Changing an antibody Fv against a roadblock/LC7 protein

Our target is a roadblock/LC7 domain-containing protein from Pseudonocardia: MDRVTDTESLCAELREVLTEVIGVSGALIATGDGMLIAAECEDSLHAESIAALAAATSGVGAQFAYLMRLGELGGTVVQGNKGCVAVHPIGENAILVLYGTDGPNVARLHLAVRQALPRVEAALMAYQR

Our starting antibody Fv has these heavy and light variable domains: VH: EVQLVESGGGLVQPGGSLRLSCAASGFTLLFLNTHWVRQAPGKGLEWVGWIFALIGLTDYADSVKGRFTISADTSKNTAYLQMNSLRAEDTAVYYCARGFRTLQYWGQGTLVTVSS VL: DIQMTQSPSSLSASVGDRVTITCRASQDIDKYLAWYQQKPGKAPKLLIYSAATLQSGVPSRFSGSGSGTDFTLTISSLQPEDFATYYCQQSYTPPRTFGQGTKVEIK

Structure prediction before any mutation:
Amino acid sequence: MDRVTDTESLCAELREVLTEVIGVSGALIATGDGMLIAAECEDSLHAESIAALAAATSGVGAQFAYLMRLGELGGTVVQGNKGCVAVHPIGENAILVLYGTDGPNVARLHLAVRQALPRVEAALMAYQR
Amino acid sequence: EVQLVESGGGLVQPGGSLRLSCAASGFTLLFLNTHWVRQAPGKGLEWVGWIFALIGLTDYADSVKGRFTISADTSKNTAYLQMNSLRAEDTAVYYCARGFRTLQYWGQGTLVTVSS
Amino acid sequence: DIQMTQSPSSLSASVGDRVTITCRASQDIDKYLAWYQQKPGKAPKLLIYSAATLQSGVPSRFSGSGSGTDFTLTISSLQPEDFATYYCQQSYTPPRTFGQGTKVEIK
């Protein structure tokens, strides 16, 4: 294997986070412009489409925060009756997506983001180096 | 490869107009703000304004409000800076740039000279 | 608008020197400060965001510190490629405002 970027180390870190964090069914990392970087989720999900949706969600969330003077965008949660997805900035040009399908427990998902974000950010910065 | 390329700079008389383009490749403009930043010769950087292209939301520095308009054509993945009622103090290299709160990607800039 | 004041406006230094540049904001901007490097004829390059976080690919000799109104960029051991102009920028609120720049020159 040569210089071609290998996302397997990011996927391995996502797998570790998923085994350690309660209530999370999967994770993805996307660029701010909606390109998929890494995914650990069900094979039936269209990860590339979810990455694009994450970018749109993050962009709209930032405009809400700006216009309504909410300060720094912390993240966005989409709550369904069967689960939740959290979309949270990583640094300045990446997005973490965490989702859980074990009911609409938003508080647990926020805790999961807090637990995962530092590790994912560290791994992403090392990968991009 | 992520790339921003500015074009449309040139020489224009005071009171004139000019439109700059910022063509993006390797990514879509839609989901992050695209900024215009200028630098007068031998001077520092000055933020001009931005657009969030998905909904066409813009904001501007006070120094250019009412004279400059930022727009985007998402089908061409290109942002524009329309500059009207140009003044000598608008002479600068104009950069486009993007990122969340800070400006991670920059074009190489295009020079606008406003002179009689 | 938030005014950003850099100090010094220029400095001369030798390879290996420790260089410190300061930036003061006219109001509290929390941690929302970025540092950029610009070489002649080139676009600026992001070095540090959120006061102290290195952008990907930036050498570890660069570091940032501060919060509120007073911020510092430090280059621990100056290298030949570090001779450039450095700008701070507040990312707290529009309009984004930059410091006037600090030119780092070869002694």

The site combines helices with neighboring loops. In the starting model, heavy Phe31 and Phe52 cover a helical patch of small target residues, Ala55, Ala56, Gly59 and Val60, beside the larger Gln63 and Tyr66. Around them lie the target's acidic Asp33, Glu72 and Glu92. Binder residues always carry the label heavy or light, and numbering runs sequentially along each chain. None of these binders has been made or assayed, so all structures and outcomes are computed.

We begin with light R96Q, in CDR-L3, and the design ranks about level with the start. Neither arginine nor glutamine makes steady contact with the target here. Elsewhere, heavy Leu57 leaves target Leu67 and heavy Arg101 stops resting on target Glu72, at no evident net cost. The starting design remains our baseline.

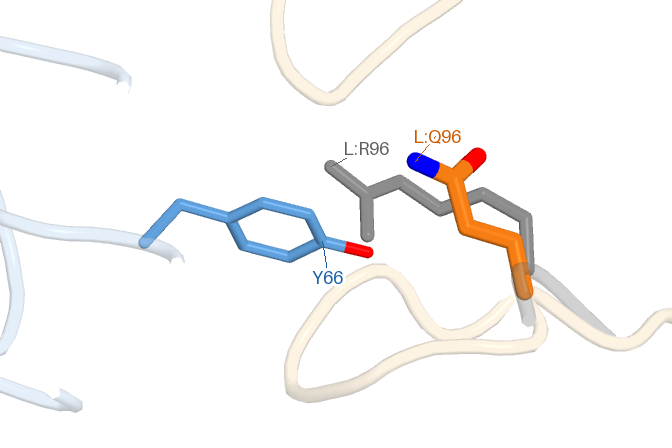
Light R96Q near target Tyr66, with the old binder laid onto the new pose, the old side chain gray, the new one orange and the target blue. In every panel, a dashed line is a polar contact in that particular model; the text counts only contacts that most of the models share.

Next come heavy F52V and heavy R101E together, and the calculation strongly disfavors them. In the baseline, heavy Phe52 in CDR-H2 lies against target Gly59, Val60 and Gln63, while heavy Arg101 in CDR-H3 touches Glu72 and hydrogen-bonds to the Gly71 backbone and, through its own backbone, to Glu92. The variant cannot be placed reliably. Losing the ring could hurt, as could putting an acid among acids, but we cannot separate the two.

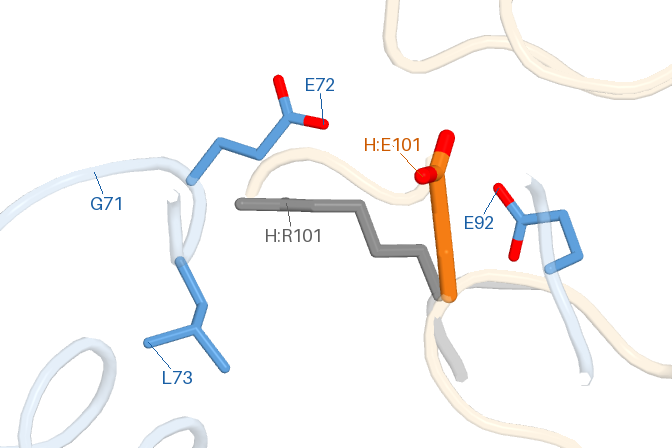
Heavy R101E, laid onto the earlier pose, with target Gly71, Glu72, Leu73 and Glu92.

With heavy F27K, in CDR-H1, predicted affinity rises. Phenylalanine rests against target Asp33, and lysine does the same. A flexible, positive side chain is plausibly a better neighbor for aspartate than an aromatic ring, although no salt bridge appears. This design becomes the baseline.

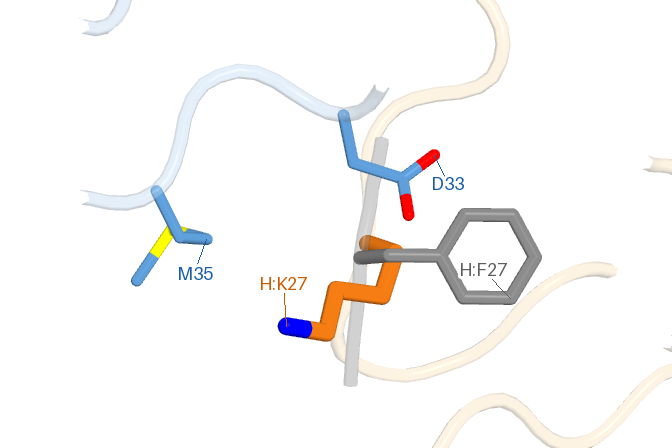
Heavy F27K beside target Asp33 and Met35.

Now take heavy F52Q alone, in CDR-H2. The design ranks far worse. The ring that covers target Gly59, Val60 and Gln63 is gone, and no dependable pose emerges. Glycine leaves a shallow stretch of helix exposed, and a broad, flat ring probably covers it in a way glutamine cannot. The same may apply to the earlier valine.

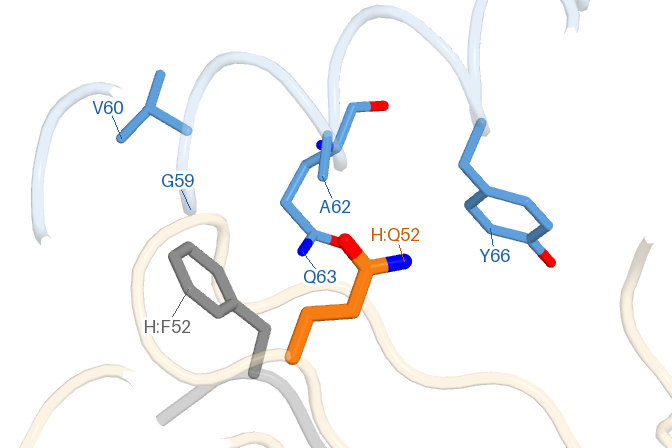
Heavy F52Q, laid onto the earlier pose, with target Gly59, Val60, Ala62, Gln63 and Tyr66.

The following design pairs heavy F100L in CDR-H3 with light S91G in CDR-L3, and the modelled interface improves. The pose shifts: heavy Phe100 sits against target Gly32 and the stretch from Glu92 to Ile95, whereas the leucine meets Ala62 and Tyr66. Light position 91 goes from grazing target Glu72 to grazing Tyr66. Heavy Leu54 now reaches target Ala56, heavy Arg101 leans on Tyr66 and heavy Gln104 hydrogen-bonds to Glu92, while heavy Leu32 and Leu57 lose their packing. The smaller residues may let the loops settle around target Tyr66. Both changes enter the baseline, and the credit goes to the pair.

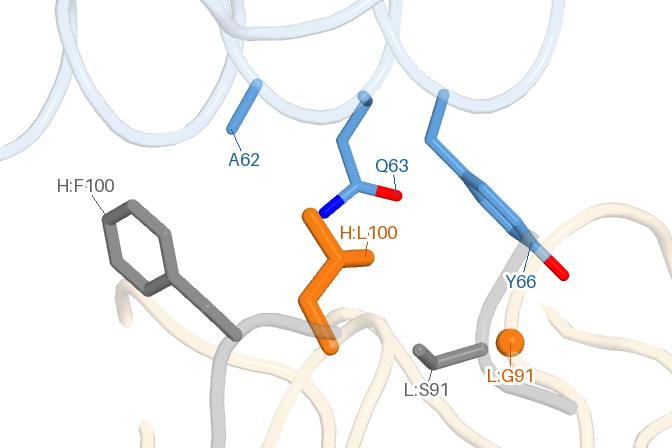
Heavy F100L and light S91G with target Ala62, Gln63 and Tyr66, the old binder laid onto the new pose.

Combining light G91S with light R96Q leaves predicted affinity about where it is. The restored serine, like glycine, only brushes target Tyr66. In this pose light Arg96 both presses against that tyrosine and hydrogen-bonds to it, and glutamine keeps just the bond. Light Lys31 loses its salt bridge to target Glu72, and light Thr93 its hydrogen bond to target Arg69. We keep the baseline.

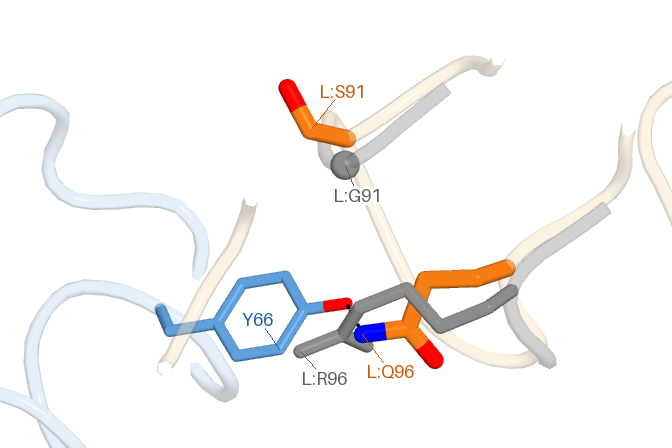
Light R96Q and light G91S around target Tyr66.

Heavy F31T together with light G91D ranks far worse. Heavy Phe31 spans target Asp33, Ala55 and Ala56, and light Gly91 lies at the edge of Tyr66; after the changes, the model finds no convincing placement. Threonine may be too short to cover the alanines, or aspartate may bring charge into a cramped spot, and either could explain the result.

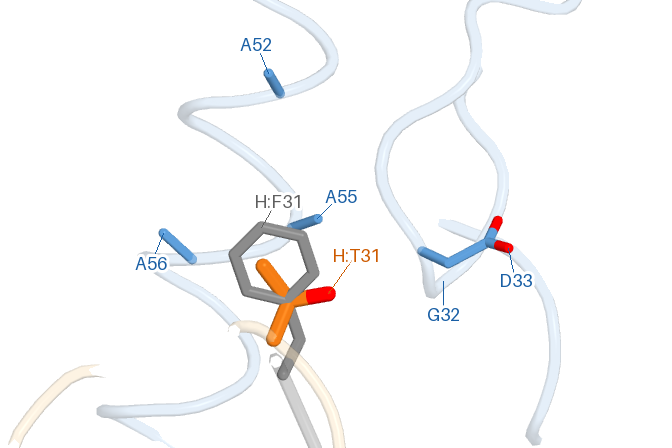
Heavy F31T facing target Gly32, Asp33, Ala52, Ala55 and Ala56.

We then try light R96Q alone on the current baseline, and it is favored by the calculation. Glutamine gives up arginine's packing against target Tyr66 but preserves the hydrogen bond, so a shorter, neutral partner may fit this spot more comfortably. The same change makes little difference in the starting design, where the position has no steady partner. It also brings no gain alongside light Ser91, which suggests that glycine there matters in this setting. Light Gln96 joins the baseline.

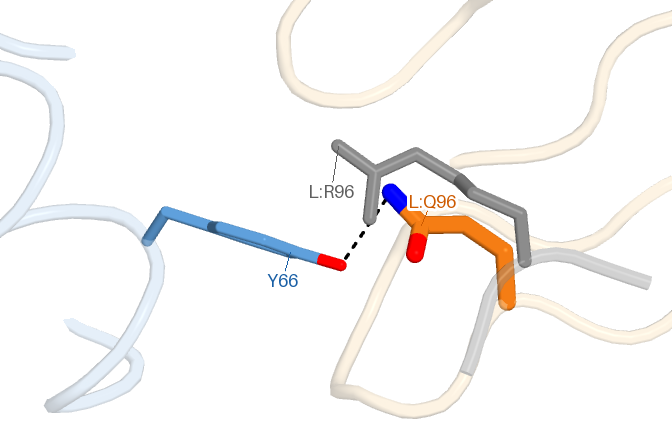
Light R96Q next to target Tyr66.

With heavy N33V in CDR-H1 and light Y49N in the framework, predicted affinity falls sharply. Heavy Asn33 hydrogen-bonds to target Gln63, which the nonpolar valine only skims. Light Tyr49 hydrogen-bonds to target Glu92, whereas the shorter asparagine finds no lasting contact. The backbone bond from heavy Thr28 to target Asp33 also goes. Lost polar pairing is a likely cause, though each change's share is unknown.

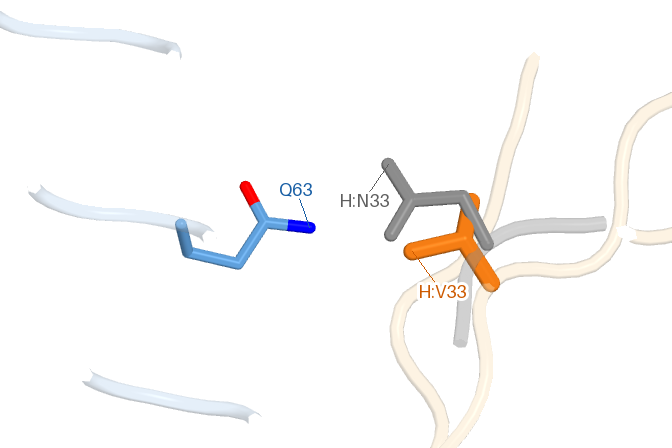
Heavy N33V opposite target Gln63.

At the same heavy position, N33S on its own ranks worse. Serine still hydrogen-bonds to target Gln63, but heavy Thr28 again loses its backbone bond to target Asp33. So bonding to the glutamine seems insufficient in itself; asparagine's length and amide shape may also help position the rest of the loop.

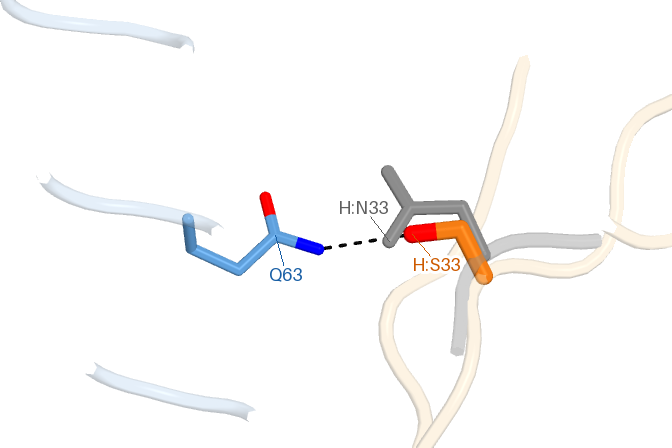
Heavy N33S with target Gln63.

Heavy R98N, at the base of CDR-H3, leaves the ranking essentially unchanged. Arginine makes only glancing contact with target Asp33, and asparagine has no steady partner. Meanwhile, heavy Lys27 trades its packing against that aspartate for a salt bridge, perhaps compensating for the missing charge. The change is not carried forward.

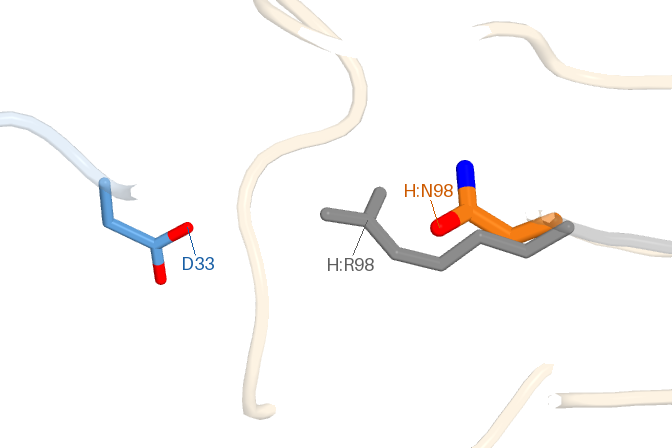
Heavy R98N near target Asp33.

Now consider heavy L100Y with light G91S. The modelled interface deteriorates badly. Leucine's packing against target Ala62 and Tyr66 gives way to a hydrogen bond from tyrosine to target Ser58, and light position 91 loses its faint contact with Tyr66. The pose shifts, with heavy Leu32, Trp50 and Leu57 recovering contacts seen at the start, while heavy Leu54 leaves target Ala56, heavy Arg101 leaves Tyr66 and heavy Thr28 loses its backbone bond. A large ring may push the binder toward its earlier arrangement, though the serine could contribute too.

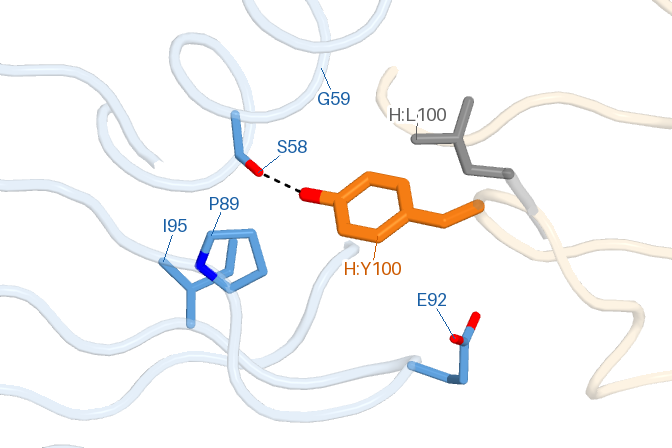
Heavy L100Y with target Ser58, Gly59, Pro89, Glu92 and Ile95, the old binder laid onto the new pose.

Back in CDR-H1, heavy F31M is disfavored by the calculation. Methionine still covers target Ala55 and Ala56, but lacks phenylalanine's contact with Asp33. The packing of heavy Lys27 and the backbone bond of heavy Thr28 to that aspartate disappear as well. Hydrophobicity alone appears insufficient, and the rigid ring may brace this loop against the target.

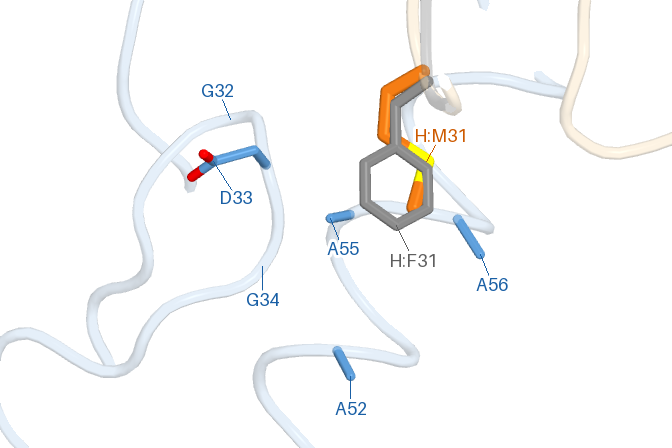
Heavy F31M among target Gly32, Asp33, Gly34, Ala52, Ala55 and Ala56.

For heavy G26L, in the same loop, the calculation shows no real preference. Glycine and leucine alike scarcely reach target Asp33, so the added bulk apparently has little to rest against. Heavy Thr28 loses its backbone bond here too, which warns us that this loss alone cannot explain the declines we have seen. The baseline stays.

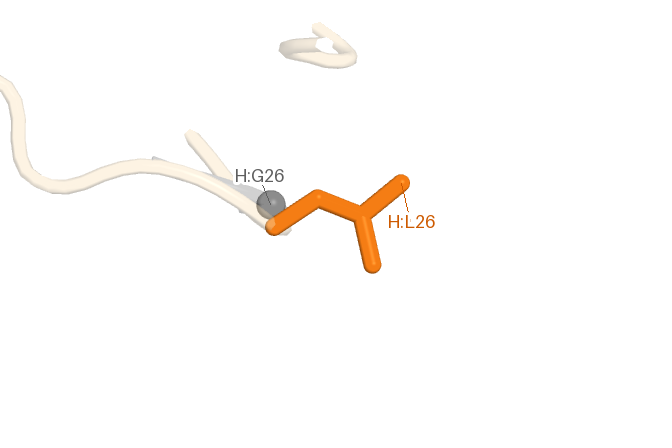
Heavy G26L, with no target residue close enough to be drawn.

Pairing heavy T28I in CDR-H1 with light G91L in CDR-L3 gives a design that ranks far worse. In the baseline, heavy Thr28 rests against target Asp33 and hydrogen-bonds to it through its own backbone, while light Gly91 just brushes target Tyr66. The variant yields no trustworthy pose, so we have no new contacts to compare. Leucine may crowd the space that glycine leaves open, or isoleucine may sit poorly beside the aspartate, and this design cannot tell us which.

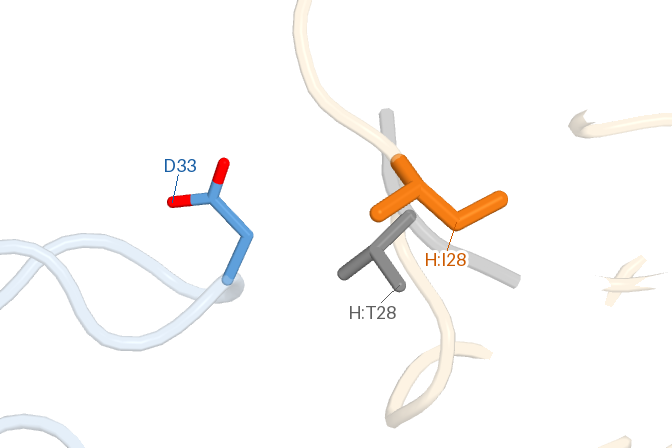
Heavy T28I beside target Asp33.

When heavy K27L is combined with light Y32T in CDR-L1, predicted affinity falls. In the baseline, heavy Lys27 lies against target Asp33 and hydrogen-bonds to Asn93; leucine merely grazes the aspartate. Light Tyr32 covers target Gly71 and Glu72, bonding to that glutamate's backbone and side chain, while threonine holds no stable contact. Light Tyr92 also leaves target Arg69, heavy Thr28 loses its backbone bond, and light Tyr49 exchanges its hydrogen bond to target Glu92 for packing. A new salt bridge from heavy Arg98 to target Asp33 apparently cannot offset all this, and either change may be responsible.

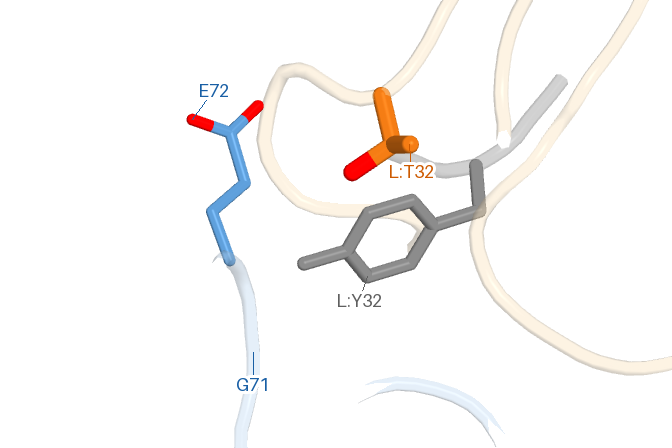
Light Y32T with target Gly71 and Glu72.

The best design overall carries heavy F27K and F100L with light S91G and R96Q. It ranks far better than the start, and its interface is predicted with confidence. Here are its sequences: VH: EVQLVESGGGLVQPGGSLRLSCAASGKTLLFLNTHWVRQAPGKGLEWVGWIFALIGLTDYADSVKGRFTISADTSKNTAYLQMNSLRAEDTAVYYCARGLRTLQYWGQGTLVTVSS VL: DIQMTQSPSSLSASVGDRVTITCRASQDIDKYLAWYQQKPGKAPKLLIYSAATLQSGVPSRFSGSGSGTDFTLTISSLQPEDFATYYCQQGYTPPQTFGQGTKVEIK

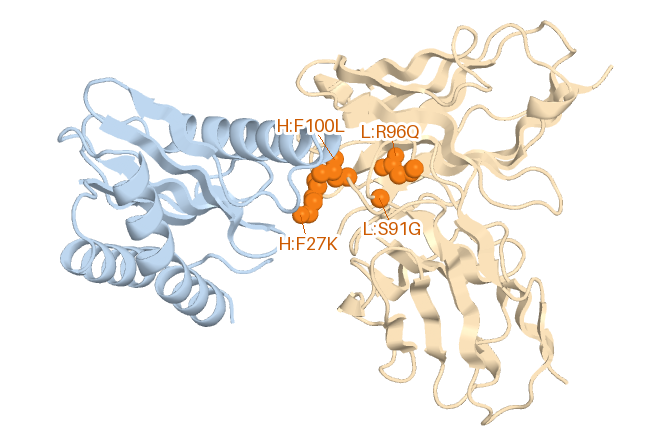
The whole final complex, with the target pale blue, the binder pale orange and the side chains that differ from the start as orange spheres.

So what does this target want from a binder? Over the small residues of its helical patch, the predictions favor broad aromatic rings: heavy Phe31 on target Ala55 and Ala56, and heavy Phe52 on Gly59, Val60 and Gln63. Beside them, heavy Asn33 offers target Gln63 an amide that serine does not match. Around target Tyr66, they favor a more compact combination, with nonpolar heavy Leu100, tiny light Gly91 and a neutral hydrogen-bonding partner in light Gln96.

Along the acidic rim, the predictions favor positive or hydrogen-bonding side chains with some reach. The clearest case is heavy Lys27 beside target Asp33. The best model also places heavy Arg101 at the target's Gly71 backbone, light Lys31 and Tyr32 at target Glu72, and light Tyr49 at target Glu92, though no design isolates their contributions. Heavy positions 26 and 98 tolerate the changes we have seen. What the predictions suggest avoiding is giving up either ring on the helical patch or shortening heavy Asn33. Less certainly, because the evidence comes from paired changes, they also argue against an aromatic ring at heavy 100, bulk or charge at light 91, an acid at heavy 101, and short replacements for light Tyr32 and Tyr49.